Engineer: The target is a cyclophilin-like domain-containing protein from Bacillota.

Target sequence: MKWIKYLSMMVMSLTLCACTTSKSLSLVTSFDDKVTITLDTTDGYDIKYRDDLLTILLDKQVQMEGVLVSGEGVEDFLNSLRERYSFEQAKAPFVYEWCEEQGETMILCPLQYGRLALVFSSLQEHEQVRPILERLSFSLYD

Starting nanobody, numbered sequentially: QVQLVESGGGLVQVGGSLRLSCVVSGSSSALALFGWYRQAPGKRREMVADIFLTILKNYAGSVKGRFTISRDNAKKTSYLQMNNVKPEDTGVYYCRLFSGGWYWGQGTQVTVSS

This is the structural model for those sequences.
């Protein structure tokens, strides 16, 4: 009787200790590019994907939006943004470009030159966005 | 095949309002940037507004404060709300989209009359 209760509590404890510290989204583009996006979800962070839109949340409040852009026109698209805005290069665990206009931030993350990029937007300044980007990682599969 | 279909154009009086819609069909990639452009007779096509993702919006100076761009991802639709229209707003309005490549709609006529 008591050891069965301990086994039940151990199963419940293992279930609770199996709480994830990260969340991964595996996406396949219409051009058959395969990307896994992983977020460190500690400290109340979450990532969701719905209607081709990524959202990164802190305590259920949207912090960033993102889209995965793909196809042969990706570099022309990124260059059109670089012509309109003054991007700076930075590094989280990955190299990215950012620009800030009136306290709002645009992020460009080229993943595969000319074919694949992640782009983000936030209503927060780059200083507030950078710690969120440090929680992200990407894996590419071909 | 990606197709963009504009609607909501027509005749509007000076100071009036119109709402344009652009519906995307056949898209094979995420919808990163919607834009609205216009072309008056004898003039070049010019940018009116665009929206990056859902929140970062840019406007031509001539329409800022009068027009509002928005989008609905679930419906794959962009909207241009045109308020307090002026005679110089007359023209053909085109939506533009990046989705794996650049696409244009066929346009919708807006005519502002006094």
């Amino acid at each position: 009787m008591k050891w069965i209760k301990y086994l039940s509590m151990m199963v419940m404890s293992l279930t609770l200790c199996a709480c994830t510290t990260s969340k991964s989204l595996s996406l396949v583009t219409s051009f058959d590019d395969k990307v896994t996006i992983t977020l460190d979800t500690t400290d109340g962070y979450d990532i969701k994907y719905r209607d081709d839109l990524l959202t990164i949340l802190l305590d259920k409040q949207v912090q960033m939006e993102g889209v995965l852009v793909s196809g042969e026109g990706v570099e022309d698209f990124l260059n059109s943004l670089r012509e309109r805005y003054s991007f700076e290069q930075a590094k989280a665990p990955f190299v990215y470009e950012w620009c800030e206009e009136q306290g709002e931030t645009m992020i460009l993350c080229p993943l595969q030159y000319g074919r694949l990029a992640l782009v983000f937007s936030s209503l927060q300044e780059h200083e507030q966005v950078r710690p969120i980007l440090e929680r992200l990682s990407f894996s590419l599969y071909d | 095949q990606v197709q963009l279909v504009e609607s909501g154009g027509g005749l509007v009086q000076v100071g009036g309002s119109l709402r344009l819609s652009c519906v995307v069909s056949g898209s094979s990639s995420a919808l990163a940037l919607f834009g609205w452009y216009r072309q008056a007779p004898g003039k070049r096509r010019e940018m009116v507004a665009d929206i990056f993702l859902t929140i970062l919006k840019n406007y031509a100076g001539s329409v800022k404060g009068r027009f509002t761009i928005s989008r609905d991802n679930a419906k794959k639709t962009s909207y241009l709300q045109m308020n307090n229209v002026k005679p110089e707003d007359t023209g053909v309005y085109y939506c533009r989209l990046f989705s794996g490549g650049w696409y244009w709609g066929q346009g919708t006529q807006v005519t502002v009359s006094s």

Analyst: All structures and binding effects here come from computation, not measurement.

Engineer: What does Thr54Tyr do in the binder's CDR2?

Analyst: Thr54 rests against target Glu65, hydrogen bonding through both side chain and backbone. The substitution is expected to hurt badly. Tyrosine still contacts Glu65, but the backbone bond goes, and binder Leu53 and Leu56 each lose a contact. The ring probably displaces the loop.

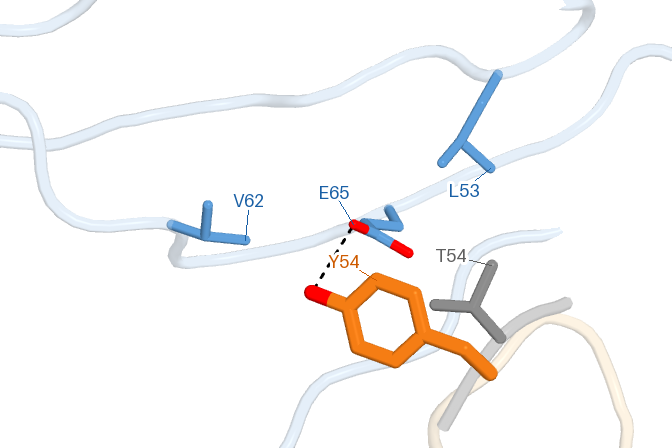
Thr54Tyr near target Glu65, with the old side chain gray, the new one orange and target residues blue. Only one of the repeated predictions is pictured each time, with dashes for its possible hydrogen bonds; the text follows the consensus of the predictions, so the two can differ.

Engineer: What about Ala32Pro with Asp50Ser?

Analyst: Ala32, in CDR1, touches target Phe77, and Asp50, in CDR2, forms a salt bridge with target Arg84. Together the substitutions are predicted to destabilize the complex. Proline adds target Val67 and Val69, but serine only grazes Arg84. Losing the charge pair may outweigh the extra packing, though neither change appears alone.

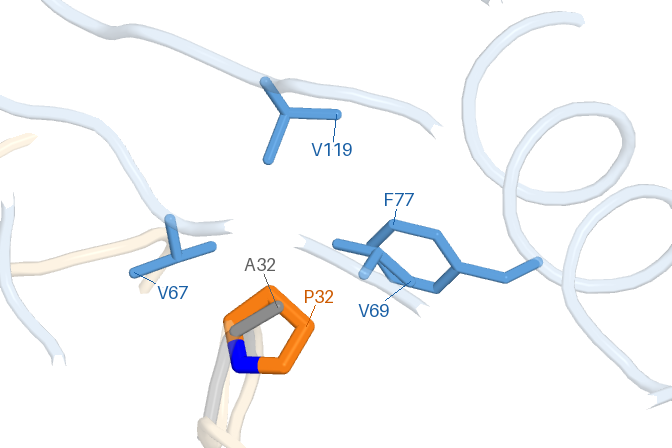
Ala32Pro with target Val67, Val69, Phe77 and Val119.

Engineer: And Ala30Lys?

Analyst: Ala30, in CDR1, lies against target Val67. Lysine is predicted to destabilize the complex severely. No reliable binding arrangement emerges, so I can only infer that a long, charged side chain fits poorly beside that valine.

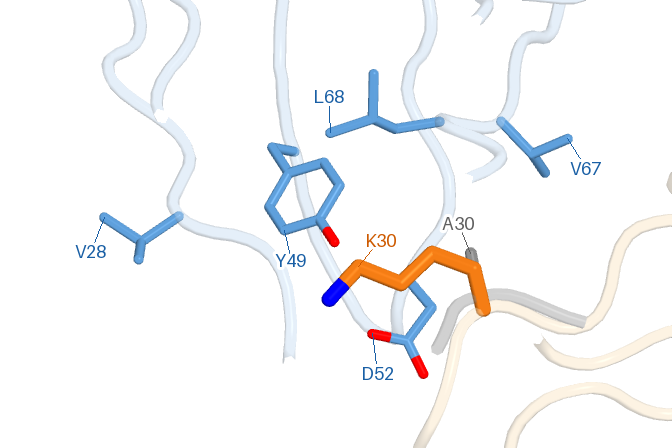
Ala30Lys near target Asp52, Val67 and Leu68.

Engineer: How does Leu53Met fare?

Analyst: Binder Leu53 sits across two target strands, touching Glu65, Gly66, Val67, Phe120 and Ser121. Methionine is expected to hurt. It loses Phe120, and binder Thr54 loses its backbone bond to Glu65. Leucine's branched shape seems to seat CDR2 better than a flexible chain does.

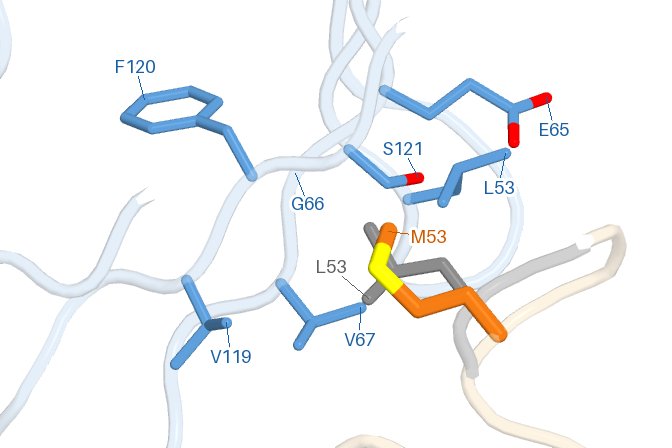
Leu53Met among target Glu65, Val67, Phe120 and Ser121.

Engineer: Suppose Thr54Ile comes with Leu56Tyr.

Analyst: Thr54 bonds to target Glu65, while Leu56 contacts target Glu104, Met106 and Ser121. The pair is expected to hurt greatly, and the binder's placement becomes uncertain. Isoleucine lacks threonine's hydroxyl and tyrosine may crowd the strands, so either could be responsible.

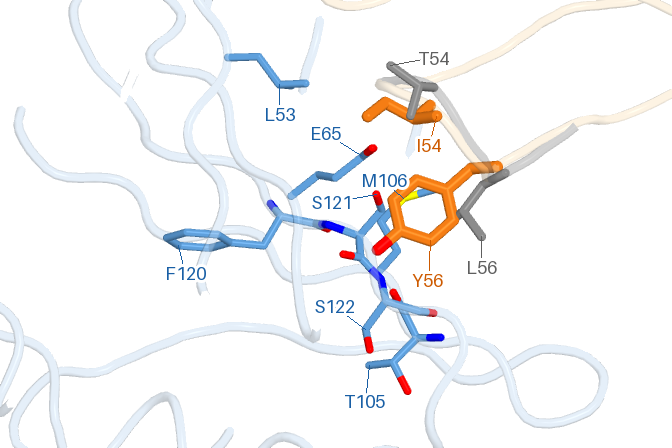
Thr54Ile and Leu56Tyr, laid onto the parent's pose, near target Glu65, Met106 and Ser121.

Engineer: What if Leu53His accompanies Thr54Tyr?

Analyst: These replace the leucine spanning the target strands and the threonine holding Glu65. The design is predicted to destabilize the complex relative to the parent. Histidine touches only the target's Leu53 and Val67, tyrosine finds no lasting partner, and binder Phe52 and Ile55 lose contacts. The loop appears to loosen, though the contacts don't explain why the setback is smaller than with Thr54Tyr alone.

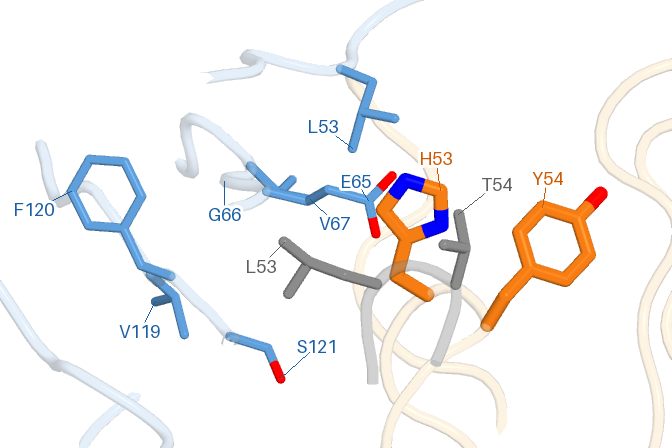
Leu53His and Thr54Tyr near target Leu53, Glu65 and Val67.

Engineer: What happens with Ala30Gly?

Analyst: This removes the methyl group touching target Val67. It is expected to help, and the design becomes the parent. Glycine only brushes target Val67, Leu68 and Val69, but binder Ala32 now reaches Val67, and Gly100 in CDR3 gains a backbone hydrogen bond with target Gly73. A smaller, more flexible residue may let both loops settle closer.

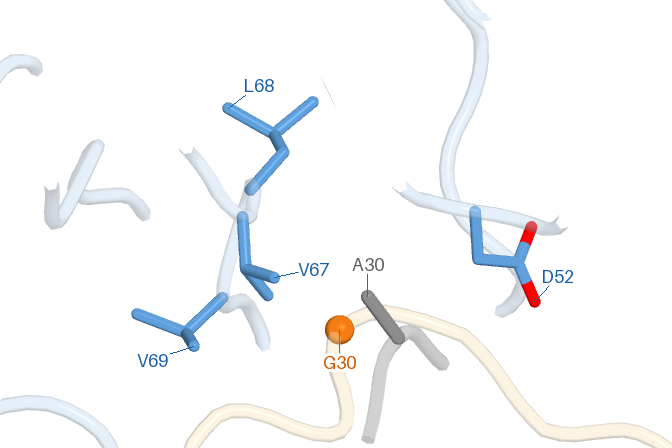
Ala30Gly beside target Asp52, Val67, Leu68 and Val69.

Engineer: How about Asp50Pro with Trp102Lys?

Analyst: Asp50 pairs with target Arg84, and Trp102, in CDR3, leans on target Phe77. These substitutions are predicted to destabilize the complex sharply, leaving no dependable model of the interface. A salt bridge and an aromatic contact are removed together, and proline may distort the backbone, so I can't divide the blame.

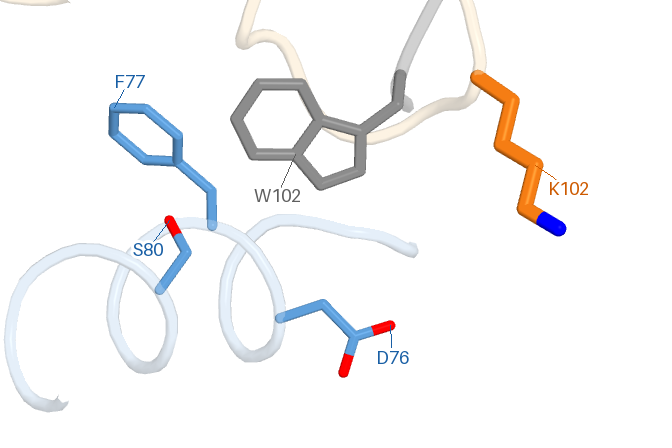
Trp102Lys, laid onto the parent's pose, near target Asp76, Phe77 and Ser80.

Engineer: And Gly30Tyr with Gly100Thr?

Analyst: Gly30 skims target residues 67 to 69, while Gly100 makes backbone hydrogen bonds with target Ser70 and Gly73. Replacing both is expected to hurt a great deal. Tyrosine lies against Val67 and Val69, but threonine holds no steady contact, and binder Ala32, Leu53 and Phe98 each lose one. Bulk at either position could be pushing the binder away.

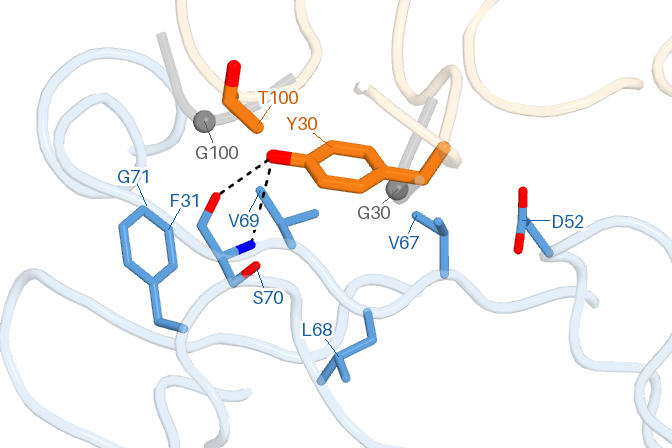
Gly30Tyr and Gly100Thr near target Val67, Val69 and Ser70.

Engineer: What do Ser29Asn and Leu53Trp do together?

Analyst: Binder Ser29 hydrogen bonds to target Ser30, and binder Leu53 fills its site by target Val67 and Phe120. The prediction is a strongly destabilized complex, with no trustworthy placement. Tryptophan may be too large for a site where even methionine fares worse than leucine, but asparagine could contribute.

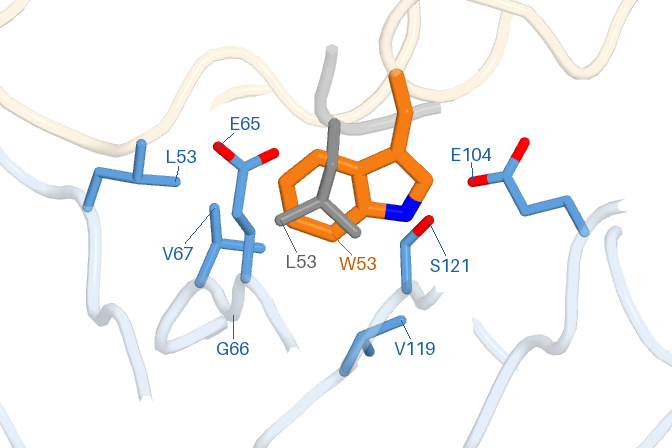
Leu53Trp among target Glu65, Val67, Val119 and Ser121.

Engineer: What about Leu31Trp in CDR1?

Analyst: Leu31 has only a glancing contact with target Val67. Tryptophan is expected to make no real difference, so the parent stays. Its contact is just as faint, and binder Ala32 slips off Val67. This side chain probably lies mostly outside the interface.

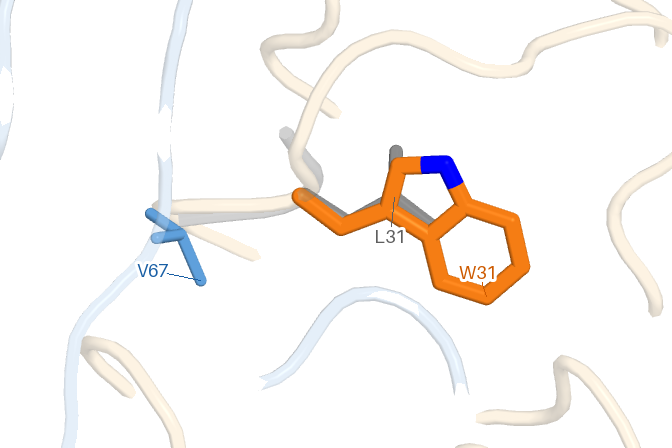
Leu31Trp with target Val67.

Engineer: How does Asn58Ser with Gly100Ser fare?

Analyst: Asn58, in CDR2, hydrogen bonds to target Tyr85, and Gly100 bonds to the target backbone at Ser70 and Gly73. This pair is predicted to stabilize the complex, and both carry forward in the new parent. Ser58 bonds to target Arg84 as well as Tyr85, and Ser100 contacts target Phe31, although binder Ala32 loses Val67. Small hydroxyl side chains may add contacts without crowding, but neither serine can take sole credit.

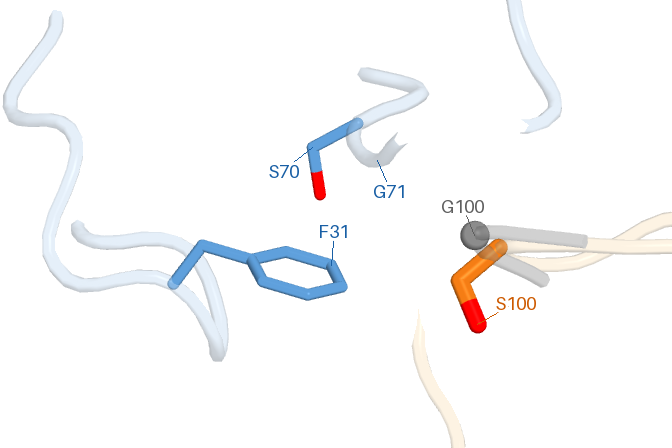
Gly100Ser near target Phe31, Ser70 and Gly71.

Engineer: What does Trp102Arg do?

Analyst: Trp102 rests against Phe77 on a target helix. Arginine is expected to hurt. It forms a salt bridge with target Asp76, but the Phe77 contact goes, and binder Phe98 shifts from target Val69 and Gly73 toward Ser80. An exposed charge pair probably cannot repay the lost aromatic packing.

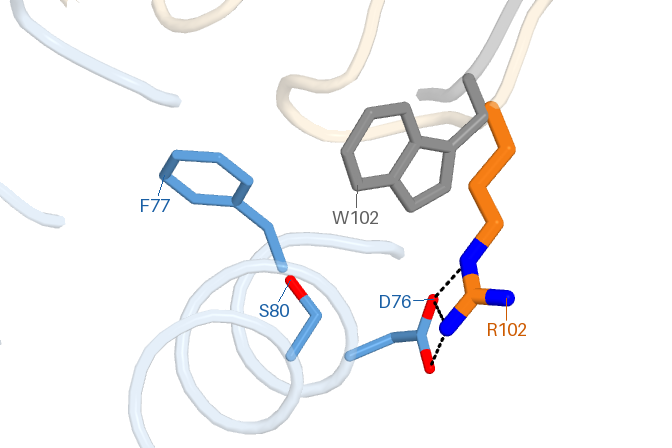
Trp102Arg near target Asp76, Phe77 and Ser80.

Engineer: And Leu33Pro?

Analyst: Leu33, in CDR1, also touches target Phe77. With proline, the complex is predicted to be far less stable, and its geometry is unresolved. Proline shortens the hydrophobic reach and restricts the backbone, which may deform the loop.

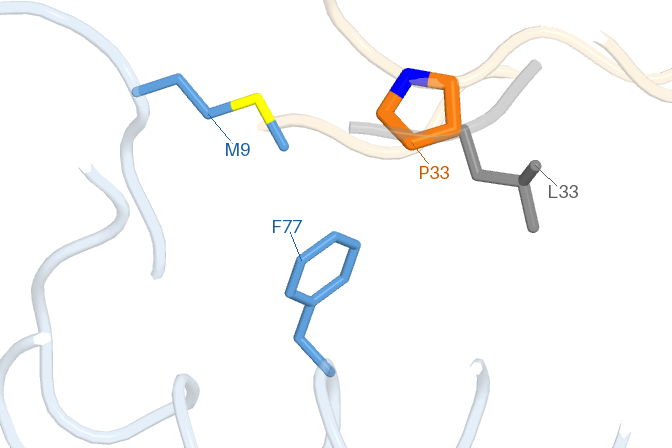
Leu33Pro with target Met9 and Phe77.

Engineer: What about Ala32Met next door?

Analyst: Ala32 puts just a methyl group against target Phe77. Methionine is expected to hurt heavily. No convincing arrangement emerges, but a plausible reading is that this spot has little room for a long side chain, even a hydrophobic one.

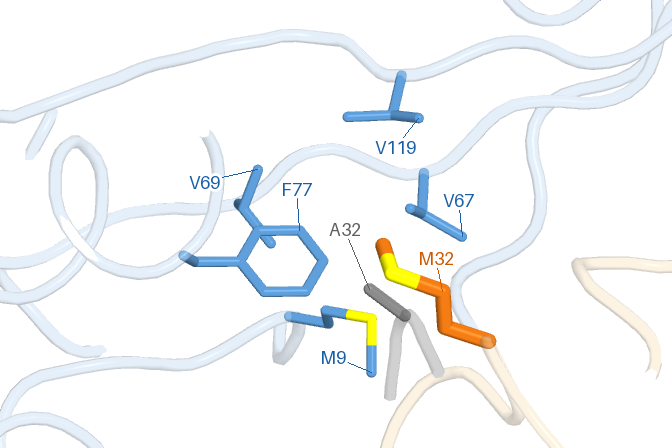
Ala32Met among target Val67, Val69, Phe77 and Val119.

Engineer: How does Leu31Phe compare with the parent?

Analyst: Binder Leu31 still only grazes target Val67. Predicted stability is essentially unchanged, and leucine stays. Phenylalanine makes the same marginal contact, which, as with tryptophan, suggests a ring has little to grip here.

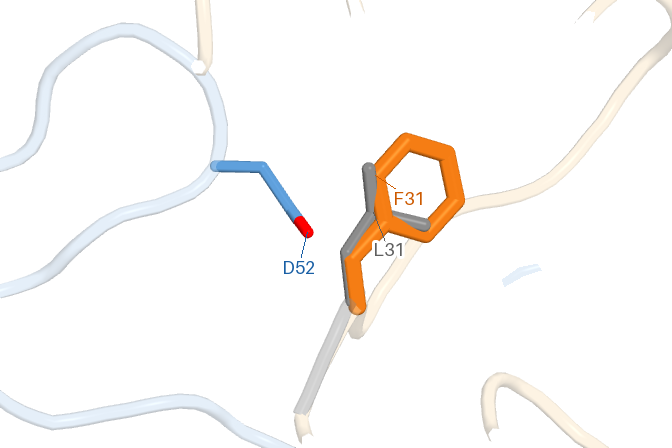
Leu31Phe near target Asp52.

Engineer: What happens with Phe52Leu?

Analyst: In the parent, Phe52 of CDR2 contacts target Met106, Val119 and Ser121. Leucine is expected neither to help nor to hurt, so it isn't kept. It loses Ser121 but holds Met106 and Val119, suggesting that hydrophobic bulk matters more here than aromaticity.

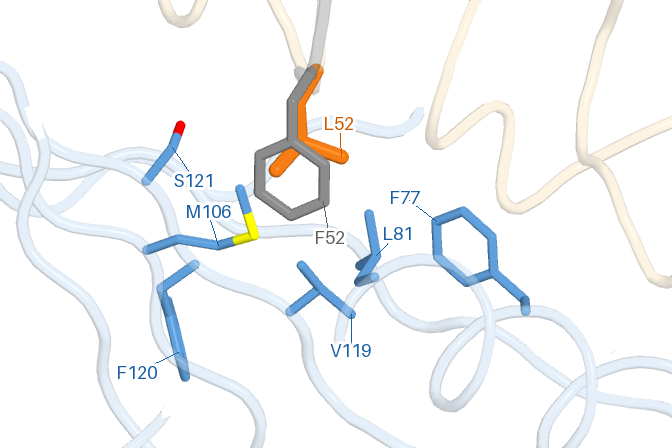
Phe52Leu among target Phe77, Met106, Val119 and Ser121.

Engineer: And Leu56Ile?

Analyst: Leu56 touches target Glu104, Met106 and Ser121. Isoleucine is predicted to stabilize the complex, and it is kept. It retains Met106 and Ser121 and leaves Glu104, while binder Phe52 gains target Leu81. Branching nearer the backbone may seat the loop better and draw a nonpolar group away from the acidic glutamate.

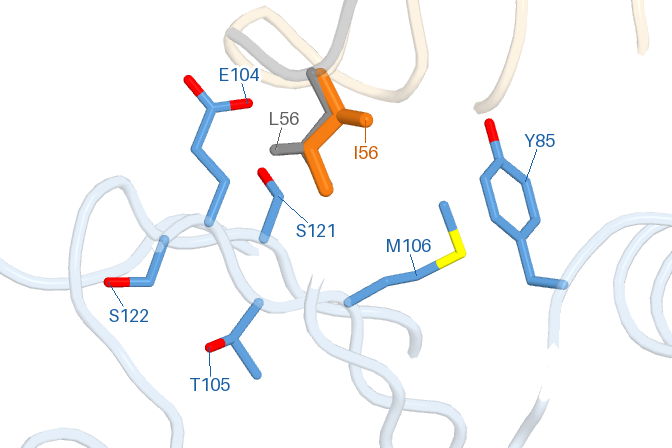
Leu56Ile near target Glu104, Met106 and Ser121.

Engineer: Which design is best overall?

Analyst: That one, combining Ala30Gly, Leu56Ile, Asn58Ser and Gly100Ser. It is predicted to bind far better than the starting nanobody, with a confidently modelled interface.

Final sequence: QVQLVESGGGLVQVGGSLRLSCVVSGSSSGLALFGWYRQAPGKRREMVADIFLTIIKSYAGSVKGRFTISRDNAKKTSYLQMNNVKPEDTGVYYCRLFSSGWYWGQGTQVTVSS

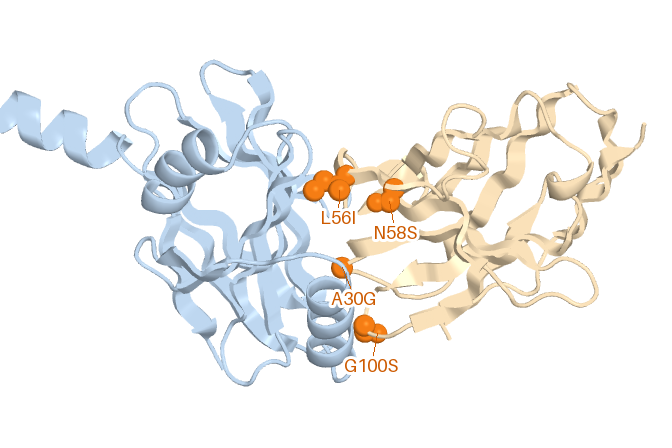
The whole final complex, with the target pale blue, the binder pale orange and side chains that differ from the start as orange spheres.

Engineer: What does this target want from a binder?

Analyst: The predictions favor hydrophobic cover for target Phe77, supplied by binder Ala32, Leu33, Phe52, Phe98 and Trp102. Along the target strands, they favor branched aliphatic side chains, with binder Leu53 by Val67 and Phe120, Ile55 by Ser122 and Leu123, and Ile56 by Met106. Compact polar residues complete the interface: binder Thr54 bonds to target Glu65, Asp50 pairs with Arg84, and Ser58 reaches Arg84 and Tyr85.

They also favor glycine at binder position 30 and a small residue at 100, where the final model shows backbone bonds to target Asp52 and Gly73, respectively. Binder position 31 tolerates rings, and 52 accepts leucine. The changes to avoid are long or bulky side chains at 30, 32 and 54, proline at 33, replacing Leu53, and trading Trp102's aromatic contact for a charge. Keeping Asp50 also looks prudent, though it only ever changes alongside another residue.